Student: What surface does the binder cover on this DUF7742 domain-containing protein from unclassified Rhodobacterales? It starts as an antibody Fv.

Target: MRAASGAELLLLARCLSRLPVGKRESVATAIIVETQVAADHLRQTGRLHPFGDGSLLARCHQLSPPPEPVTLDREGLHCVILAAEVLLRHSDP

Starting binder: VH: QVQLKESGPGLVAPSQSLSITCTVSGLLDTNTLLNWVRQPPGKGLEWLGMISYDGNEEYNSTLKSRLSISKDNSKSQIFLKMNSLQTIDDARYYCVRVTLNFQSIDYWGQGTLVTVSA VL: QAVVTQESALTTSPGETVTLTCRSSTGAVTNAAYDNWVQEKPDHLFTGLIGAFDDRLPGVPARFSGSLIGDKAALTITGAQTEDEAIYFCALYKNLKLVFGGGTKLTVL

A model of the two together, with the target as the first chain:
Amino acid sequence: MRAASGAELLLLARCLSRLPVGKRESVATAIIVETQVAADHLRQTGRLHPFGDGSLLARCHQLSPPPEPVTLDREGLHCVILAAEVLLRHSDP
Amino acid sequence: QVQLKESGPGLVAPSQSLSITCTVSGLLDTNTLLNWVRQPPGKGLEWLGMISYDGNEEYNSTLKSRLSISKDNSKSQIFLKMNSLQTIDDARYYCVRVTLNFQSIDYWGQGTLVTVSA
Amino acid sequence: QAVVTQESALTTSPGETVTLTCRSSTGAVTNAAYDNWVQEKPDHLFTGLIGAFDDRLPGVPARFSGSLIGDKAALTITGAQTEDEAIYFCALYKNLKLVFGGGTKLTVL
């Protein structure tokens, strides 16, 4: 999986914010894995996967993310932290 | 609301081909993955394969050589073709919708019974 | 090739809480996003109950809930009713491929 942009980090956090707190980590993990599957598919076959082009941008938009908030409250900041932690766990050293 | 209705031949001779049509009424968009599932008499469920809105196909690896899934978007129809039927292929065959976004199995057809008779 | 394992049969009584489990041969069901639960009632009537990420599908009674218990997916019926007597399948959806468990026959006496 290629490195996520700052905008993609925030987009992932927005997707998580609409979910019950207890589901957020497992959904974030699934989104990242599915994004990686799509990236590998495009690399190996030259064709788009149903999950998109291998970007977080493409996969996250399939989940109908809520609008970008005017400000980040405490809950929004927790979603950004969680998104960053999950991305870090799936990044290559 | 999505409704799925399977239409098949009922009785098929051994070694012949099976063709089943799934007619979809309601939502057929990029969020739709149409799957084929069968249930042999008195047994559990076996996934056969699927087709995405954009035409991507996936198949059960043990049956792949005998299966073909296709679609006709103008008629809102998905097709299953299975070759070289044997009595082990006796089952009720179902068309099943799975969502792309959260991968939920949310709509089932009534199924169509297929019997392979000597 | 993944094998999905469920209890073959369970018996409960009206008003009791019962939990069905679902185990994968390829490892822990730690990605709850992959597990689905489906109910089969007599005359081959199939109804989705729990979608991925423990999402209760529309029209499904609140007594049905999905969760993870250890390394297994779980379906809990809180306050079972006689109409809940059915066969319950779990399904793991991974990389656009489905694998069904063998089904659990739930008897409510």

Tutor: It covers helices bearing both charged and hydrophobic side chains, plus a loop presenting histidine, proline and phenylalanine. All structures and binding outcomes here are computed, not measured. Numbering is sequential along each chain; binder residues carry VH or VL, and the rest are the target's.

Student: The starting design is our incumbent. Does VH Gln103 to Met, in CDR-H3, improve binding?

Tutor: No, predicted binding declines. Methionine keeps the contact with Phe51 but cannot replace glutamine's hydrogen bond to Glu34, and VH Asn101 loses its backbone bond to Arg59. In this setting, those losses seem to outweigh new contacts between VH Asn31 and Gln62.

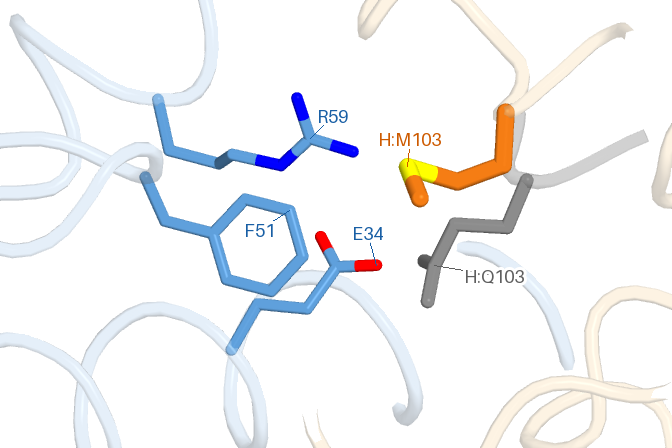
VH Gln103 to Met beside Glu34, Phe51 and Arg59, with the old side chain gray, the new one orange and target residues blue. Only one of the repeated predictions is pictured each time, with dashes for its possible hydrogen bonds; some don't hold up in repeat predictions, and the text doesn't count them.

Student: Does the variant with VH Leu100 to Tyr, in CDR-H3, and VL Asp54 to Glu, in CDR-L2, outperform the incumbent?

Tutor: No, it is predicted to underperform badly. Tyrosine still meets Pro50 and Phe51 and adds hydrogen bonds to Gln62 and the Pro50 backbone, but leucine's backbone bond to Arg59 disappears as the binder moves. Either acid at VL 54 only grazes Lys23. The edits' effects cannot be separated.

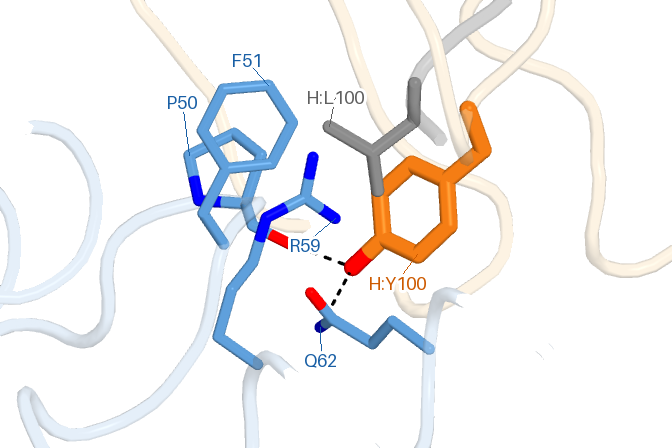
VH Leu100 to Tyr with Pro50, Phe51, Arg59 and Gln62.

Student: Does VH Asn56 to Ser, in CDR-H2, bring stronger binding?

Tutor: No, predicted binding about matches the incumbent's. Both small polar residues rest against Pro50. Elsewhere, VL gains contacts with Ser26 and Val27 while VL Phe53 leaves Ala30.

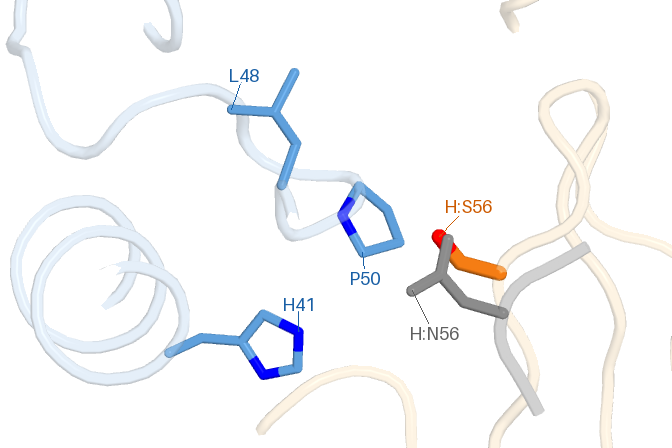
VH Asn56 to Ser with His41, Leu48 and Pro50.

Student: What happens with VL Ala32 to Lys, in CDR-L1?

Tutor: Predicted binding goes up, making this the new incumbent. Neither residue touches the target consistently, so the contacts don't explain the gain.

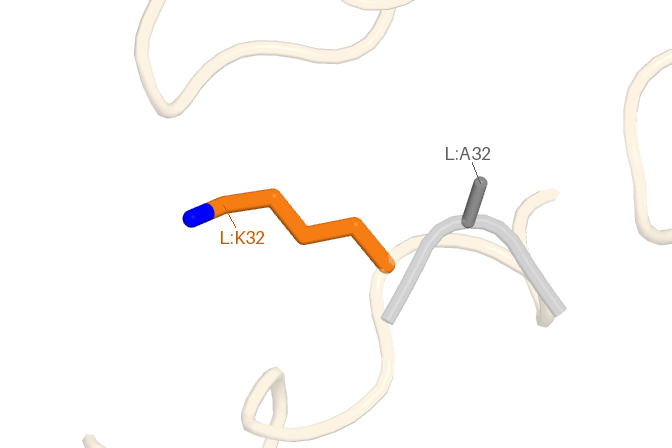
VL Ala32 to Lys, with no target residue near enough to draw.

Student: Does binding rise after VL Asn31 to Thr, in CDR-L1, with VL Phe53 to Thr, in CDR-L2?

Tutor: No, it falls steeply in the prediction. VL Phe53 lies along Ser26, Val27 and Ala30, with a backbone hydrogen bond to Lys23; threonine keeps none of this. VL 31 moves from skimming Thr29 and Ala30 to touching Ser26, and VL Asp54 forms a salt bridge with Lys23. This variant alone cannot apportion the drop.

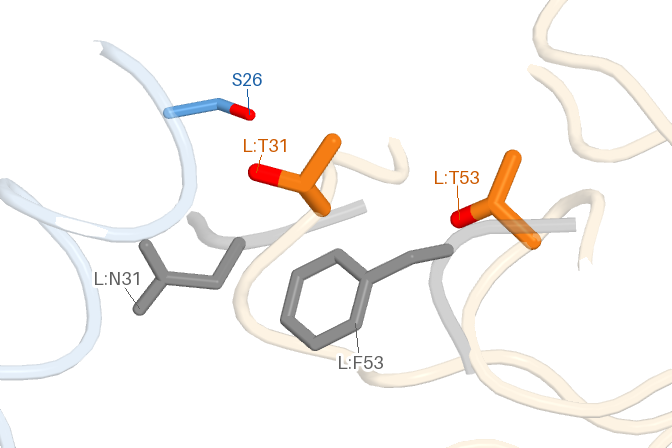
VL Phe53 to Thr and VL Asn31 to Thr with Ser26, the old binder superimposed on the new pose.

Student: How would VL Asp54 to Gly change engagement?

Tutor: It is predicted to weaken it greatly. Both residues merely brush Lys23, but glycine removes a complementary charge and may loosen the loop. VL Phe53 also leaves Ala30, and the incumbent's hydrogen bond from VH Asn56 to the Leu48 backbone goes.

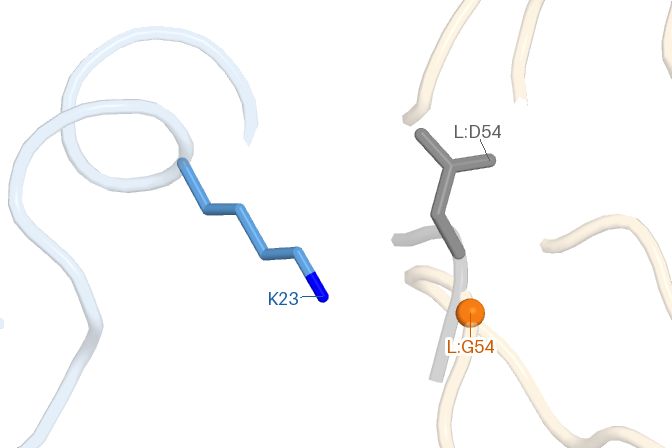
VL Asp54 to Gly with Lys23.

Student: Is binding improved by VL Asn31 to Thr alone?

Tutor: No, predicted binding is on a par. The faint contacts with Thr29 and Ala30 vanish, and the binder resettles with VL Ala33 against Ser26 and Val27. This points to VL Thr53, or the combination, as the trouble in the earlier pair.

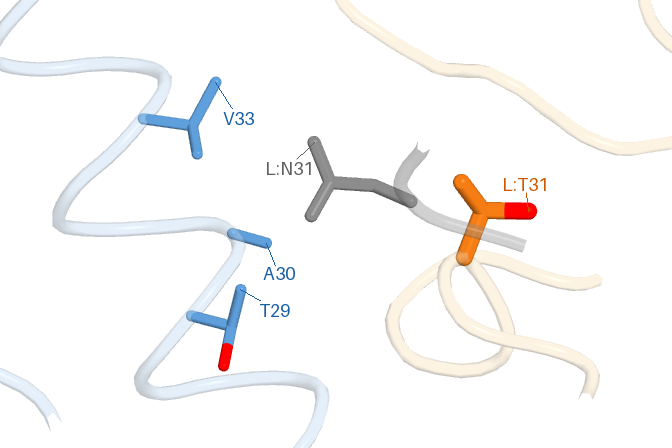
VL Asn31 to Thr with Thr29, Ala30 and Val33.

Student: Does VH Asn56 to Asp with VH Asn101 to Thr, in CDR-H3, beat the incumbent?

Tutor: No, it is predicted to fall far short. Threonine preserves the backbone bond to Arg59 and the contact with Leu63. Aspartate stays on Pro50 but loses the Leu48 bond, plausibly because it has no side-chain hydrogen to donate. Neither edit is isolated.

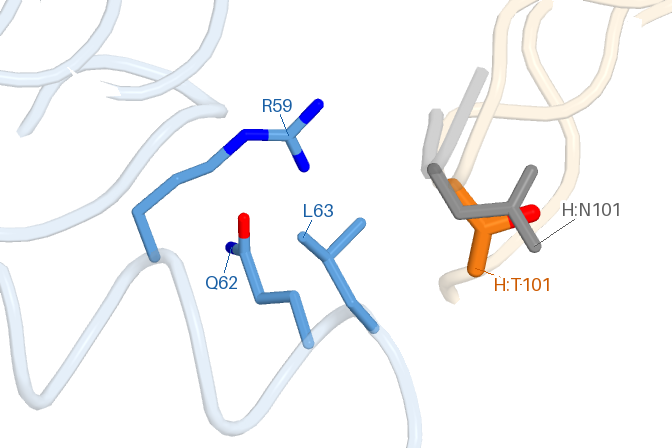
VH Asn101 to Thr with Arg59, Gln62 and Leu63.

Student: Does VH Leu100 to Met give stronger binding?

Tutor: No, predicted binding weakens sharply. Methionine keeps Pro50 and reaches Gln62, but gives up Phe51 and the backbone bond to Arg59 as the binder shifts. Hydrophobicity alone seems insufficient here, even with a new salt bridge from VL Asp35 to Lys23.

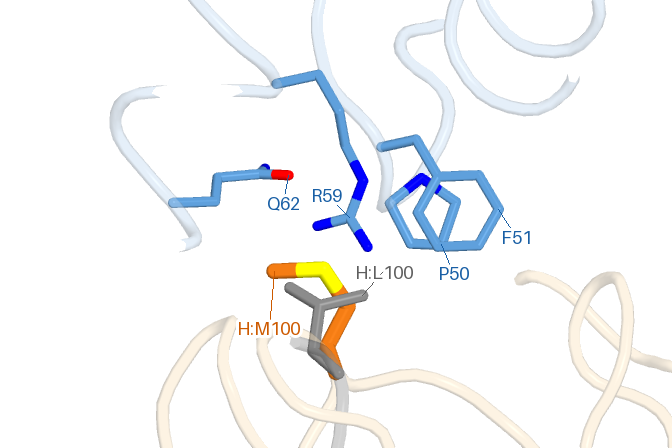
VH Leu100 to Met with Pro50, Phe51, Arg59 and Gln62.

Student: What happens when VL Asn31 to Thr joins VL Asp54 to Gly?

Tutor: Predicted binding goes far down. Threonine touches Ser26, glycine remains at the fringe of Lys23, and the Leu48 bond is lost. The single edits suggest that glycine is responsible.

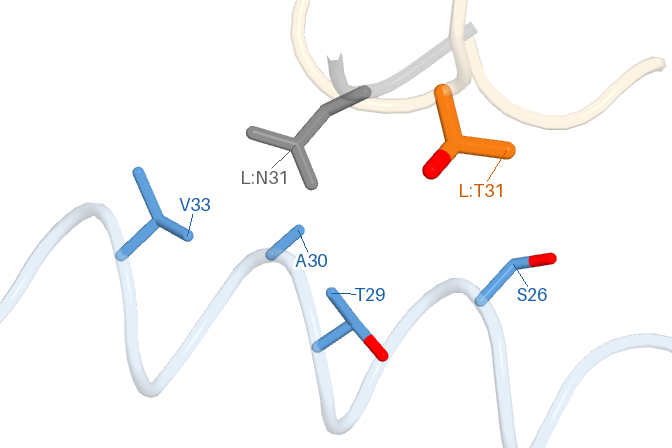
VL Asn31 to Thr with Ser26, Thr29, Ala30 and Val33.

Student: Does binding rise after VH Leu100 to Ala?

Tutor: No, it is predicted to fall. Alanine hardly reaches Pro50, Phe51 or Arg59, so it probably underfills leucine's place. The binder repositions, bringing VH Leu33 onto Pro50.

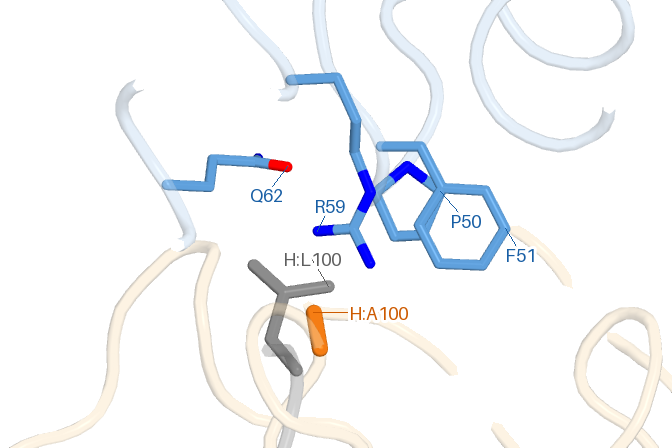
VH Leu100 to Ala with Pro50, Phe51, Arg59 and Gln62.

Student: How would VL Asp55 to Phe, in CDR-L2, affect engagement?

Tutor: Modelled engagement becomes much weaker. Aspartate lies just within reach of Lys23, while phenylalanine finds no stable partner. The binder moves, and VH Leu100 and VH Asn101 lose their backbone bonds to Arg59. Salt bridges from VL Asp35 and VL Asp54 to Lys23 apparently cannot compensate.

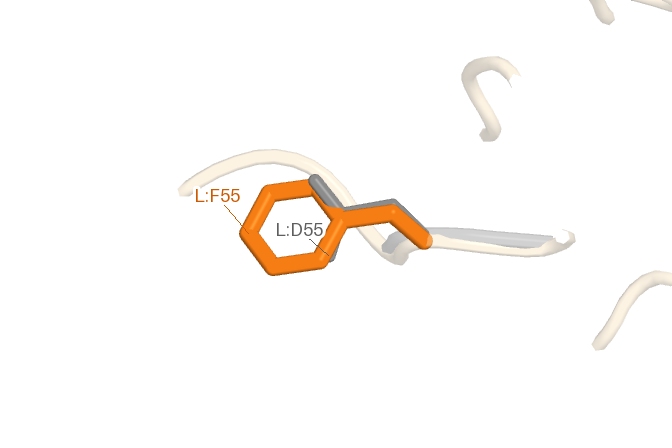
VL Asp55 to Phe, the old binder superimposed on the new pose, with no target residue near enough to draw.

Student: Does VH Leu100 to Phe improve on the incumbent?

Tutor: No, predicted binding declines. The ring keeps Pro50 and Phe51 and adds Gln62, yet neither it nor VH Asn101 retains a backbone bond to Arg59. Leucine's size and branching may be what positions this loop for that arginine.

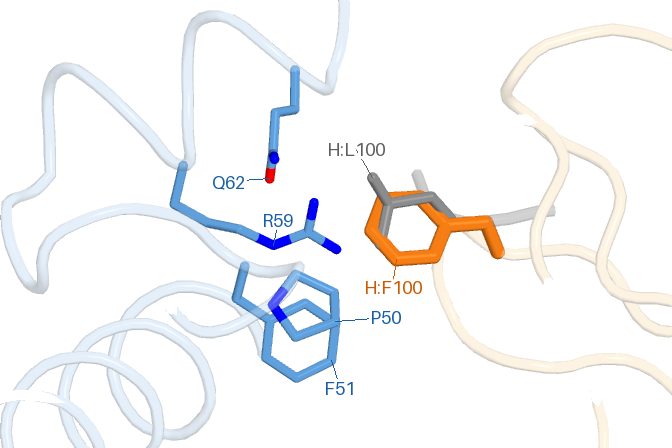
VH Leu100 to Phe with Pro50, Phe51, Arg59 and Gln62.

Student: Does VH Leu100 to Asn with VL Leu96 to Tyr, in CDR-L3, outperform the incumbent?

Tutor: No, it is predicted to do far worse. In the incumbent both leucines cover Pro50 and Phe51, and VL Leu96 also meets His49. More polar replacements may suit that greasy patch poorly, but the variant's placement is too uncertain to describe contacts or blame either edit.

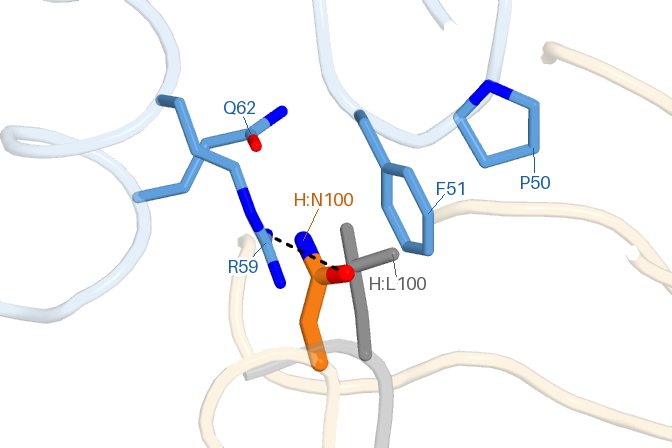
VH Leu100 to Asn with Pro50, Phe51, Arg59 and Gln62.

Student: Does VL Phe53 to Ala bring stronger binding?

Tutor: Yes, stronger binding is predicted, and this becomes the incumbent. The ring's contacts with Ser26, Val27 and Ala30 go, as does the backbone bond to Lys23; alanine only skims Leu19 and Pro20. The binder settles differently, with VH Phe102 against Leu19, VL Tyr34 hydrogen bonded to Arg59, and VL Asp35 paired with Lys23. Removing bulk may permit this arrangement, which the earlier variant with branched, polar threonine does not show.

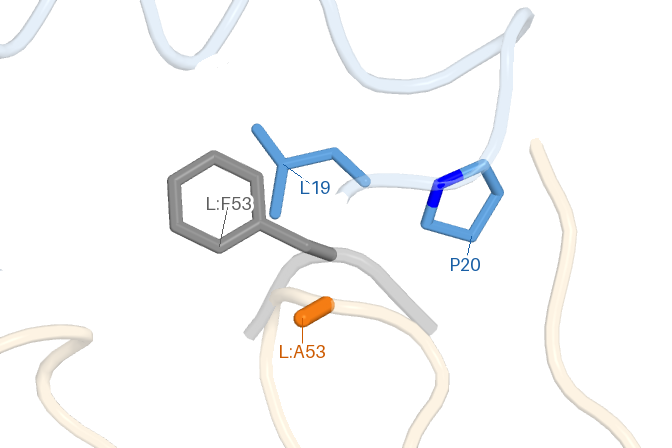
VL Phe53 to Ala with Leu19 and Pro20, the old binder superimposed on the new pose.

Student: What happens with VH Asn56 to Ser and VH Gln103 to Met together?

Tutor: Predicted binding goes up, so both edits are kept. Serine stays on Pro50 without the Leu48 bond. Methionine gives up the Glu34 bond and only lightly meets Phe51 and Arg59, while VH Asn31 and VH Leu100 gain contacts with Gln62. Singly, on the starting design, these edits are predicted to be neutral and harmful, respectively. The pairing or the changed VL may explain the difference; neither edit can take the credit alone.

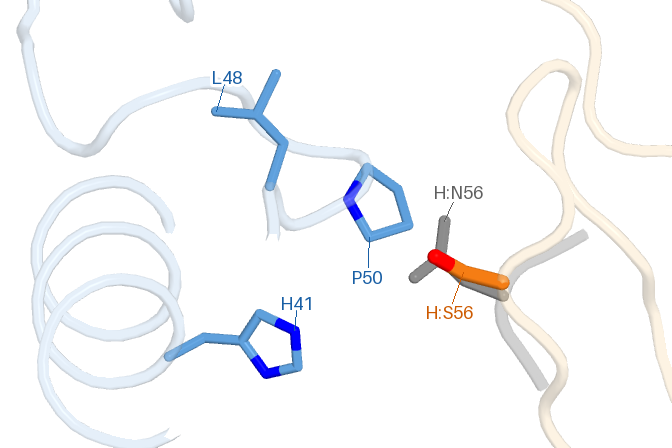
VH Asn56 to Ser with His41, Leu48 and Pro50.

Student: Which design is best overall?

Tutor: This last one, carrying VH Ser56, VH Met103, VL Lys32 and VL Ala53. It is predicted to bind far better than the start, with a confidently modelled interface.

Final binder: VH: QVQLKESGPGLVAPSQSLSITCTVSGLLDTNTLLNWVRQPPGKGLEWLGMISYDGSEEYNSTLKSRLSISKDNSKSQIFLKMNSLQTIDDARYYCVRVTLNFMSIDYWGQGTLVTVSA VL: QAVVTQESALTTSPGETVTLTCRSSTGAVTNKAYDNWVQEKPDHLFTGLIGAADDRLPGVPARFSGSLIGDKAALTITGAQTEDEAIYFCALYKNLKLVFGGGTKLTVL

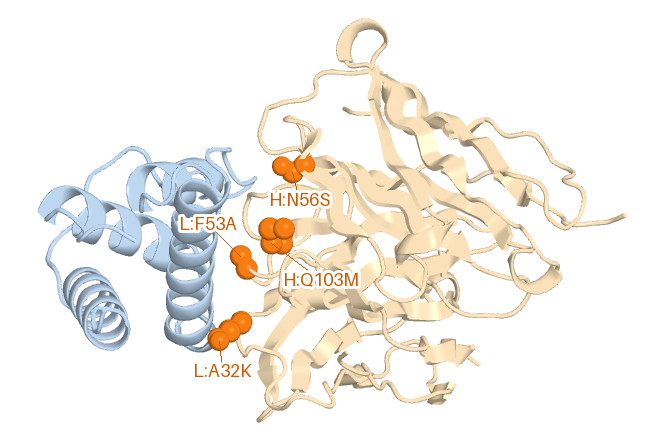
The whole final complex, target pale blue and binder pale orange, with side chains that differ from the start as orange spheres.

Student: What does this target want from a binder?

Tutor: The predictions favor hydrophobic cover for its loop: VL Leu96 against His49 and Phe51, and VH Leu100 against Phe51 with its backbone bonded to Arg59. Small serines at VH 52 and 56 sit against Pro50.

On the helical side, they favor aromatics and hydrogen-bonding groups. VH Phe102 spans Arg18, Leu19, Val27 and Leu63, while VL Tyr34 bonds to Glu34 and Arg59. VH Asn101 bonds to Arg18 and Ser64, and VH Asn31 to the Gln62 backbone. Lys23 takes salt bridges from VL Asp35 and VL Asp54. Alanine is favored at VL 53, and lysine at VL 32, where it now touches Val33.

The predictions disfavor replacing VH Leu100, putting glycine at VL 54 or phenylalanine at VL 55, and gaining salt bridges to Lys23 at the cost of the hold on Arg59.